A tryptophan sat at one end of the modelled binding site on LptC, the periplasmic protein of the LPS export ABC transporter, here from a Pseudomonadales bacterium. The rest of the site consisted largely of strands, to which a 69-residue minibinder was docked. Every structure and binding outcome described here was computed rather than measured.

Target sequence: MRIRNALSLTGGLAVLCIAGYYWGGISQKTALTTNDASHLPDYQIIRLTGIQVNEQGLPERTFKADTLSHYNEQDLSIIKQPVIILYQQQQAAWQLTAQQASLSKDNTIVALQHEVLAKQLNRPLPLQFSTQSLTANQKTQTLQTDSPVTVSTPQGQISSLALQADMQQGTVQFIGQVRGTYVLSPR

Starting binder: MEKITFPADDKKGDLILSYTDDDGNTYDFELDSETNEVETYLDLKTNTLYIVYIDKDTGEILFEYKIKL

This is the structural model for those sequences.
């Protein structure tokens, strides 16, 4: 149950961050600002949900997670079972999931860990990326991993030891032992 | 069925791209890794995979394969 209507609060962007900060302030964590407080979260959010909209009121991103735990002294948030939908041209374009994510450096660095899966949506032959680790830098809009990556379609797959992506250009570079098999269309 | 296989092992030497035609014949392509580089990238706007073979000395693209995924 939300204390305030998230859509009325947003102007598009702030729903998730505002709700997270407010709920964190209710936690018992504020009484634990001693030297050992770094081992305990200063706030938690249970069953996190949020939406970011554009200037026309249409979705740009949605987020769900089982929990978010924030550790102020480390500038770190740990998020369990994140589900993120990214919108492009006003359509859902990507679903990202993992067992865990972390936010650090003032939410600039987003790291997804364990069973990381990125599924393309609303395409005739959607791509699916799987890996064990993926780090996004939101300031440079880049993605990278040094963990093995598999990209799958119904017609084949491609794998590599590492990967780098530029979100602005929409390009993915495969790095190291790149291999794949792809069945061409029948003639 | 036609298929493309690229068992790239650029850490061990030459890269191999294999094409198999409808009759089951296989055609392999190898490049000397000492003088050539391979870049493999995917354009997410078109879902097109590019496998690009580059001369290390000149930076020229020698060959380019495009696969629409």
């Amino acid at each position: 149950m939300r204390i305030r209507n998230a859509l009325s609060l947003t102007g598009g962007l702030a729903v998730l961050c505002i709700a997270g900060y407010y709920w964190g302030g209710i936690s018992q964590k504020t009484a634990l600002t001693t030297n050992d407080a770094s081992h305990l979260p200063d706030y938690q959010i249970i069953r996190l949900t949020g939406i970011q909209v554009n200037e026309q009121g249409l979705p740009e991103r949605t987020f769900k997670a089982d929990t978010l735990s924030h550790y102020n002294e480390q500038d770190l948030s740990i998020i369990k079972q994140p589900v993120i939908i990214l919108y492009q041209q006003q359509q859902a374009a990507w679903q990202l999931t993992a067992q865990q994510a972390s936010l650090s450096k003032d939410n600039t660095i987003v790291a997804l860990q364990h069973e990381v899966l990125a599924k393309q949506l609303n395409r005739p032959l959607p791509l699916q990326f799987s890996t064990q680790s993926l780090t996004a830098n939101q300031k440079t809009q880049t993605l990278q991993t040094d963990s093995p990556v598999t990209v799958s379609t119904p017609q084949g797959q491609i794998s590599s030891l590492a990967l780098q992506a530029d979100m602005q250009q929409g390009t993915v570079q495969f790095i190291g032992q790149v291999r794949g098999t792809y069945v061409l269309s029948p003639r | 069925m036609e298929k493309i296989t690229f068992p790239a092992d650029d850490k061990k030497g030459d890269l191999i791209l294999s094409y198999t035609d409808d009759d089951g014949n296989t055609y392999d392509f190898e490049l000397d890794s000492e003088t050539n580089e391979v870049e493999t990238y995917l354009d997410l706007k078109t879902n097109t995979l590019y496998i690009v073979y580059i001369d290390k000395d000149t930076g020229e693209i020698l060959f380019e394969y495009k696969i629409k995924l």

The binder's first strand paired with the target backbone from V178 to L184, and its fourth strand and the following loop paired from G170 to F174, close to the tryptophan, W94. Residues numbered up to 69 below are the binder's, and higher numbers are the target's. Each mutant was made from, and compared with, the best design so far, called the reference.

## Mutant 1

The loop edit K45->S was predicted to be neutral, and the reference was kept. K45 had hydrogen-bonded to target R123 through its backbone, whereas serine only grazed R123 and G170. Neither that bond nor the lysine's charge appeared essential.

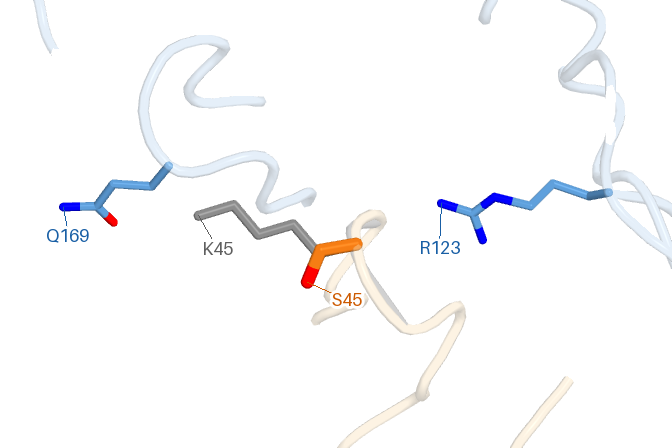
K45->S near target R123 and Q169, with the old side chain gray, the new one orange and target residues blue. The close-ups each come from a single predicted structure, whose polar contacts are dashed; a bond that most other predictions lack is treated as absent in the text.

## Mutant 2

I4->V in the first strand and L69->V at the C-terminus were together predicted to be beneficial, giving a new reference. V4 retained the backbone bond to target Y182 and the packing on L184, and V69 still lay against L127 and Y182. Smaller hydrophobic side chains thus seemed sufficient, but the contacts did not explain the gain or assign it to either edit.

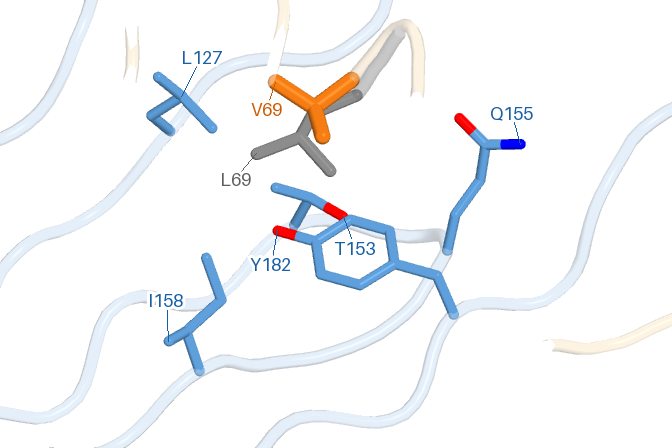
L69->V beside target L127, T153, Q155, I158 and Y182.

## Mutant 3

With K3->E in the first strand and L42->S in the fourth, the binder was far less likely to bind, by the model. No reliable complex emerged. K3 had rested on target V183, while L42 had paired with V172 and covered F174. Serine may have left that aromatic ring poorly covered, although the charge reversal could also have contributed.

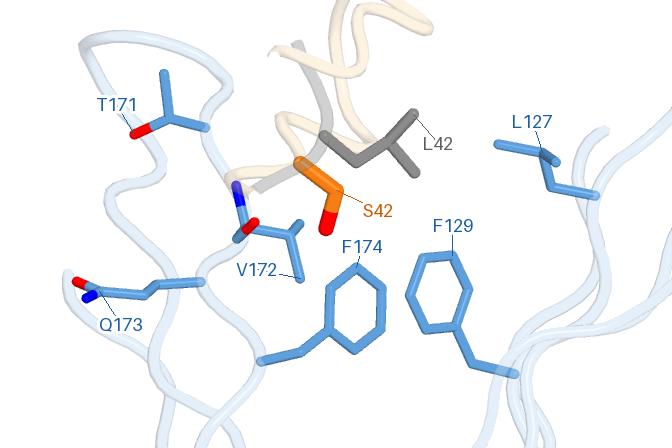
L42->S laid onto the reference pose, with target L127, F129 and T171 to F174.

## Mutant 4

L42->Y, combined with N47->Y in the fifth strand, came out far behind in the prediction. The binder could not be placed with confidence. Leucine had lain against target F174 and asparagine against R123, and two bulky rings may have crowded this region.

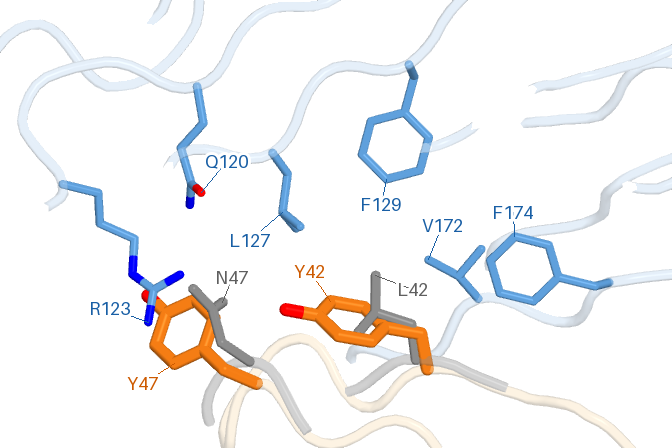
L42->Y and N47->Y with target Q120, R123, L127, F129, V172 and F174.

## Mutant 5

Y65->F in the sixth strand and V69->I were jointly predicted to be neutral, so neither was kept. Y65 had only brushed target L184, and phenylalanine made no consistent contact. I69 preserved the packing on L127 and Y182 and added a backbone bond to R123. New salt bridges to target R179 and R187 brought no net advantage, while binder I67 lost its contact with Y182.

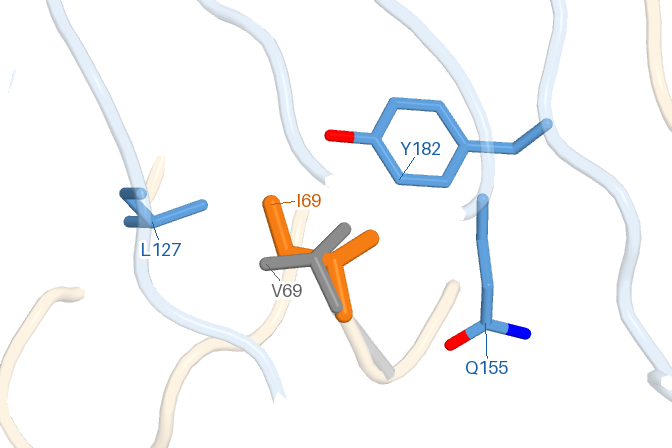
V69->I beside target L127, Q155 and Y182.

## Mutant 6

The loop edit D10->T was predicted to be strongly deleterious. The model found no dependable pose. D10 had made no stable contact with the target, so the contacts left this result unexplained.

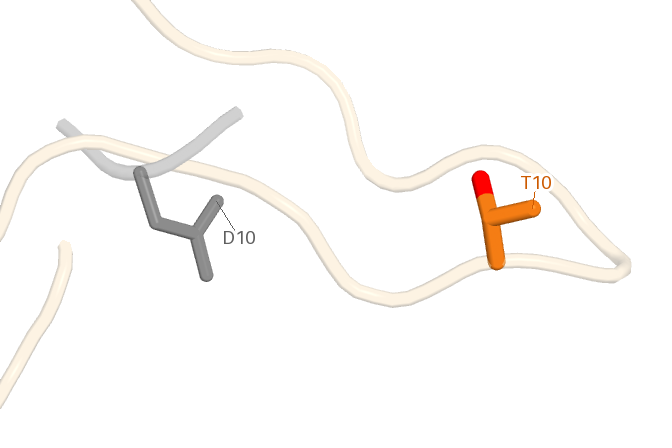
D10->T laid onto the reference pose, with no target residue close enough to draw.

## Mutant 7

A binder carrying L42->F and V69->I was predicted to bind much more weakly. F42 kept the backbone bond to target V172 and touched L127 as well as F174, but binder L49 lost its contact with F174. I69 lay on T153 and Y182, having left L127. Since V69->I had been tolerated in mutant 5, the larger ring at 42 was the likelier cause, perhaps by displacing its neighbours.

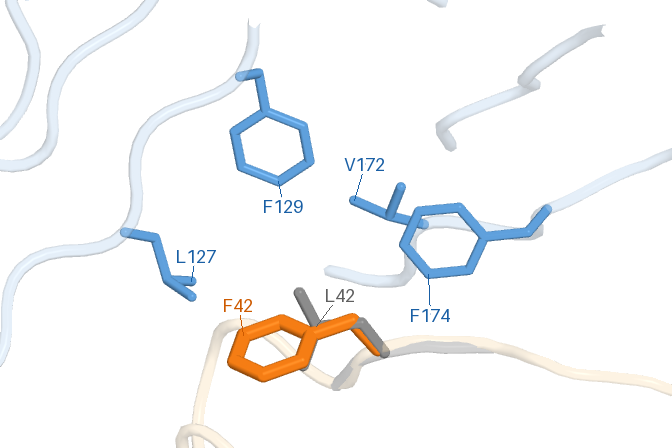
L42->F among target L127, F129, V172 and F174.

## Mutant 8

Y41->F in the fourth strand and K45->F came out behind in the prediction. Position 41 packed on target Q173 with or without its hydroxyl. F45 settled against Q169 and G170, which lysine had only skimmed. This polar loop may have offered little reward for a hydrophobic ring, though the edits were not separated.

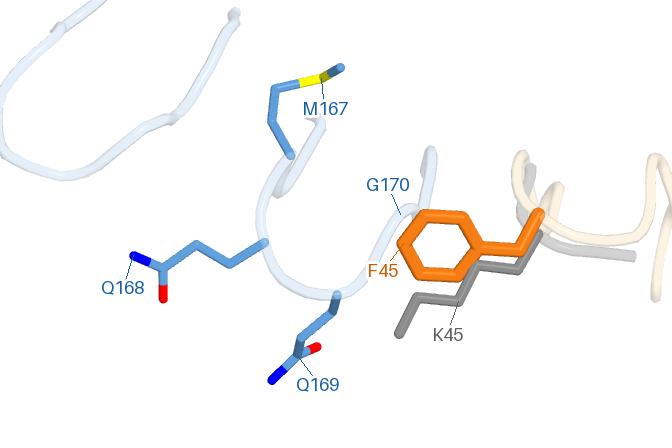
K45->F next to target M167, Q168, Q169 and G170.

## Mutant 9

A8->L in the first strand and L49->K in the fifth were predicted to be highly deleterious. No convincing complex was obtained. A8 had made only slight contact with target R179, whereas L49 had packed on I158 and F174. Burying a charge against those nonpolar residues was a plausible cost, although added bulk at 8 could not be excluded.

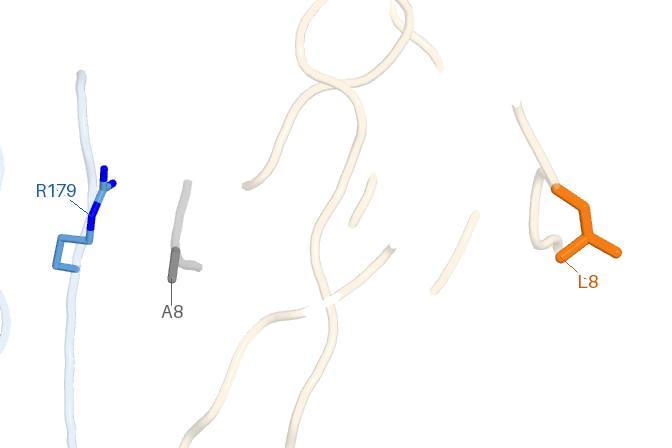
A8->L laid onto the reference pose, near target R179.

## Mutant 10

E2->W near the N-terminus, together with V69->K, left the binder much less likely to bind, by the model. Its placement was uncertain. E2 had paired with and packed on target L184, and V69 had touched L127 and Y182. Lysine probably suited that hydrophobic patch poorly, but the tryptophan may have shared responsibility.

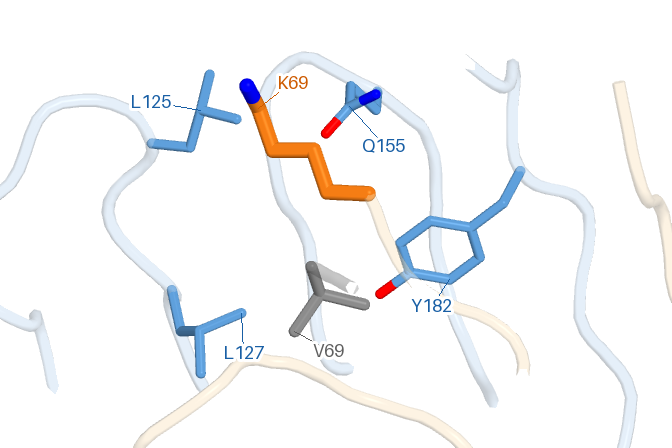
V69->K laid onto the reference pose, with target L125, L127, Q155 and Y182.

## Mutant 11

The loop edit L44->F was predicted to weaken binding. Leucine had packed on target W94, G170 and V172. Phenylalanine kept the G170 backbone bond and the V172 contact, but exchanged W94 for M167 and T171. This single edit suggested that leucine's shape fitted better beside the tryptophan.

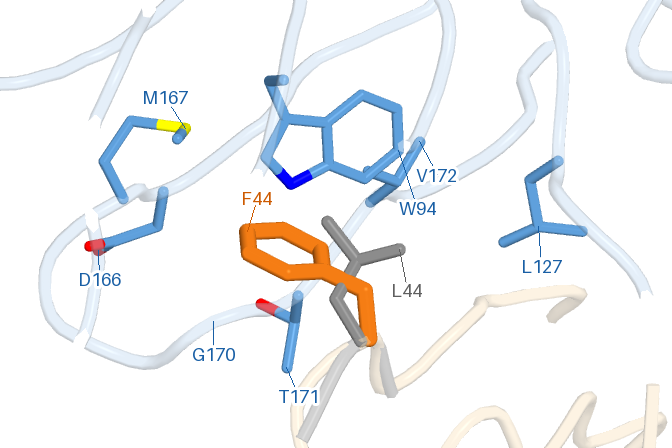
L44->F with target W94, L127, D166, M167 and G170 to V172.

## Mutant 12

With P7->D in the first strand, the binder was predicted to bind more tightly, and it became the reference. Proline had scarcely reached target V178 and R179. Aspartate packed on R179 and formed a salt bridge with it, while neighbouring binder F6 gained contact with V178. Charge pairing probably helped, and removing proline may also have favored a regular strand.

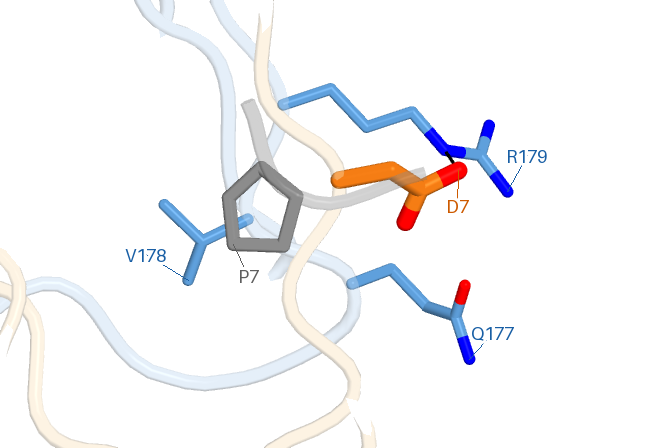
P7->D alongside target Q177, V178 and R179.

## Mutant 13

F6->L in the first strand and L44->R came out far behind in the prediction. No trustworthy pose remained. F6 had paired with target G180 and spanned I158, V178 and R179, while L44 had lain against W94 and V172. The mutant shrank one hydrophobic anchor and charged the other, and either change could have been costly.

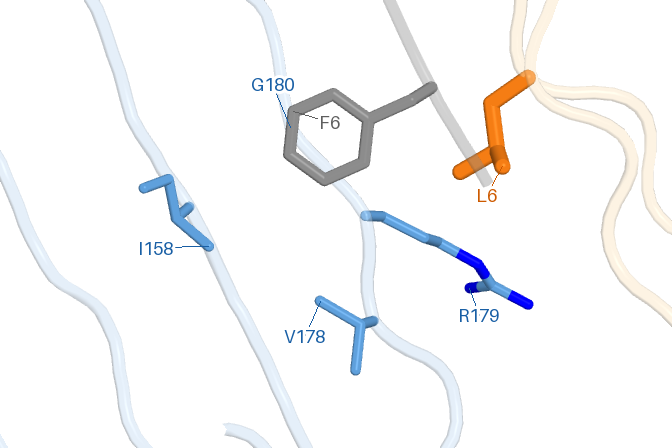
F6->L laid onto the reference pose, with target I158, V178, R179 and G180.

## Mutant 14

E2->F with L42->N was predicted to be severely deleterious. The model could not settle on a complex. E2 had contacted target L184 and hydrogen-bonded to S185, and L42 had covered F174. A polar amide was presumably a poor partner for that ring, though its effect was not isolated.

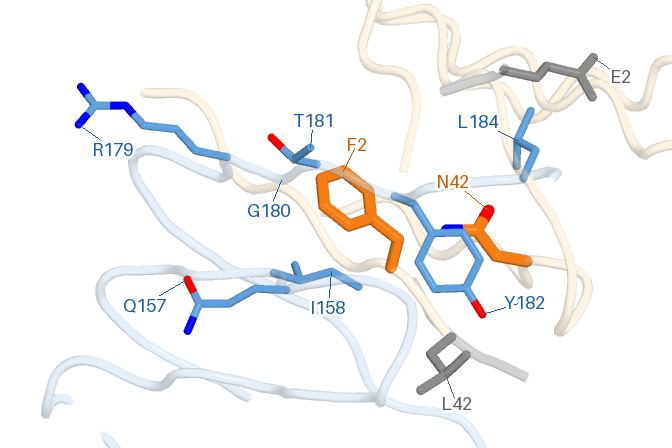
The L42->N and E2->F mutant laid onto the reference pose, with target Q157, I158, R179 to Y182 and L184.

## Mutant 15

The combination of L42->I and L44->S was predicted to bind more weakly. I42 retained leucine's contacts with target V172 and F174, although binder L49 again lost F174. S44 added hydrogen bonds to R123 and the G170 backbone but gave up the packing on W94 and V172. The polar contacts apparently did not compensate for the lost nonpolar ones.

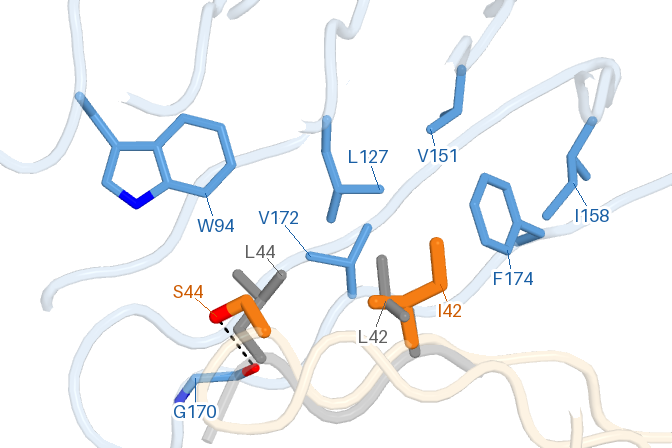
L42->I and L44->S with target W94, L127, V151, I158, G170, V172 and F174.

## Mutant 16

F6->D and D10->M made binding far less likely, by the model. The resulting pose was unreliable. Aspartate replaced the ring that had covered target I158 and V178, probably an unfavorable setting for a charge. Methionine also lacked the polar side chain of D10, which in this reference hydrogen-bonded to the G176 backbone.

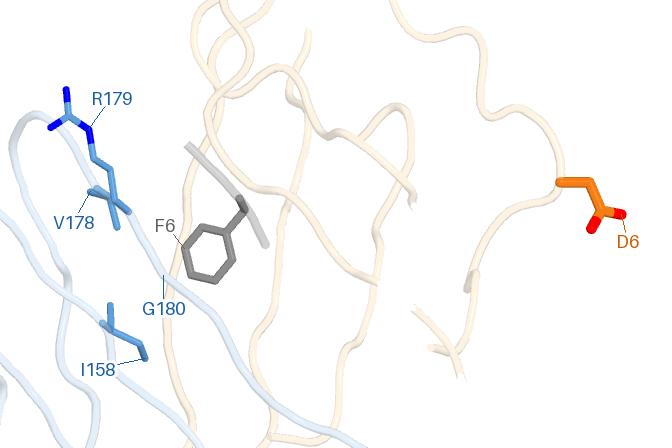
F6->D laid onto the reference pose, with target I158, V178, R179 and G180.

## Mutant 17

D10->T, with T40->V in the fourth strand, came out ahead in the prediction and became the reference. T10 kept a hydrogen bond to the target G176 backbone and added a backbone-to-backbone bond there. V40 preserved the pairing with F174 and the packing on F174 and V178, replacing a hydroxyl with a methyl that plausibly suited those residues better. D10->T alone had been strongly deleterious in the prediction for mutant 6, so its effect may have depended on D7, V40 or both.

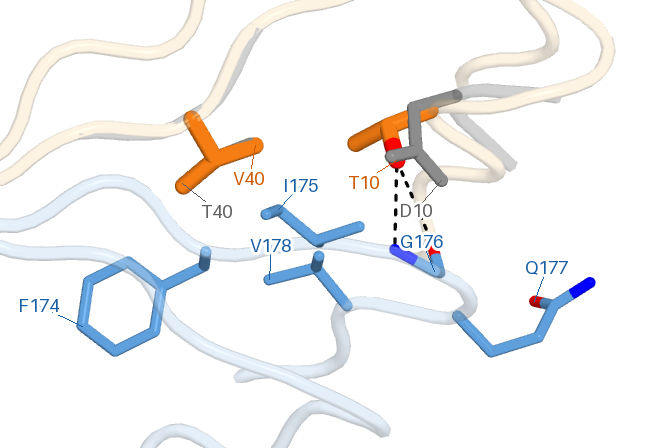
T40->V and D10->T along target F174 to V178.

## Final design

Mutant 17 was the best design overall and came out far ahead of the start, with a confidently predicted interface. It carried I4->V, P7->D, D10->T, T40->V and L69->V.

Final binder: MEKVTFDADTKKGDLILSYTDDDGNTYDFELDSETNEVEVYLDLKTNTLYIVYIDKDTGEILFEYKIKV

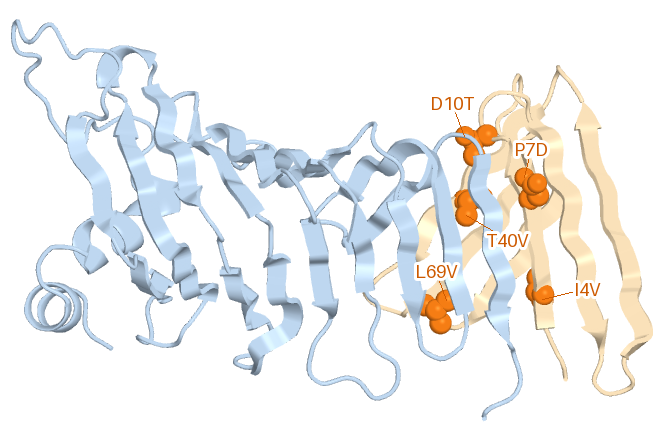
The final complex, with the target pale blue, the binder pale orange and the side chains that differ from the start as orange spheres.

## What the target favored

The predictions favored backbone pairing along two stretches of the target: binder positions 2, 4, 6, 8 and 10 with L184 through G176, and positions 40, 42 and 44 with F174 through G170. Hydrophobic side chains of matching size covered this framework. The best design placed F6 over target I158 and V178, V40, L42 and L49 around F174, and L44 against W94 and V172. Valines at 4 and 69 sufficed beside L184 and Y182. Among polar residues, the model favored aspartate at 7 opposite R179, and accepted threonine at 10 beside G176 only in the design that also had D7 and V40.

The predictions argued against polar or charged residues at 6, 42, 44, 49 and 69, aromatic rings at 42 and 44, and a smaller side chain at 6. Most of that evidence came from paired edits, so the cost of each individual substitution remained uncertain.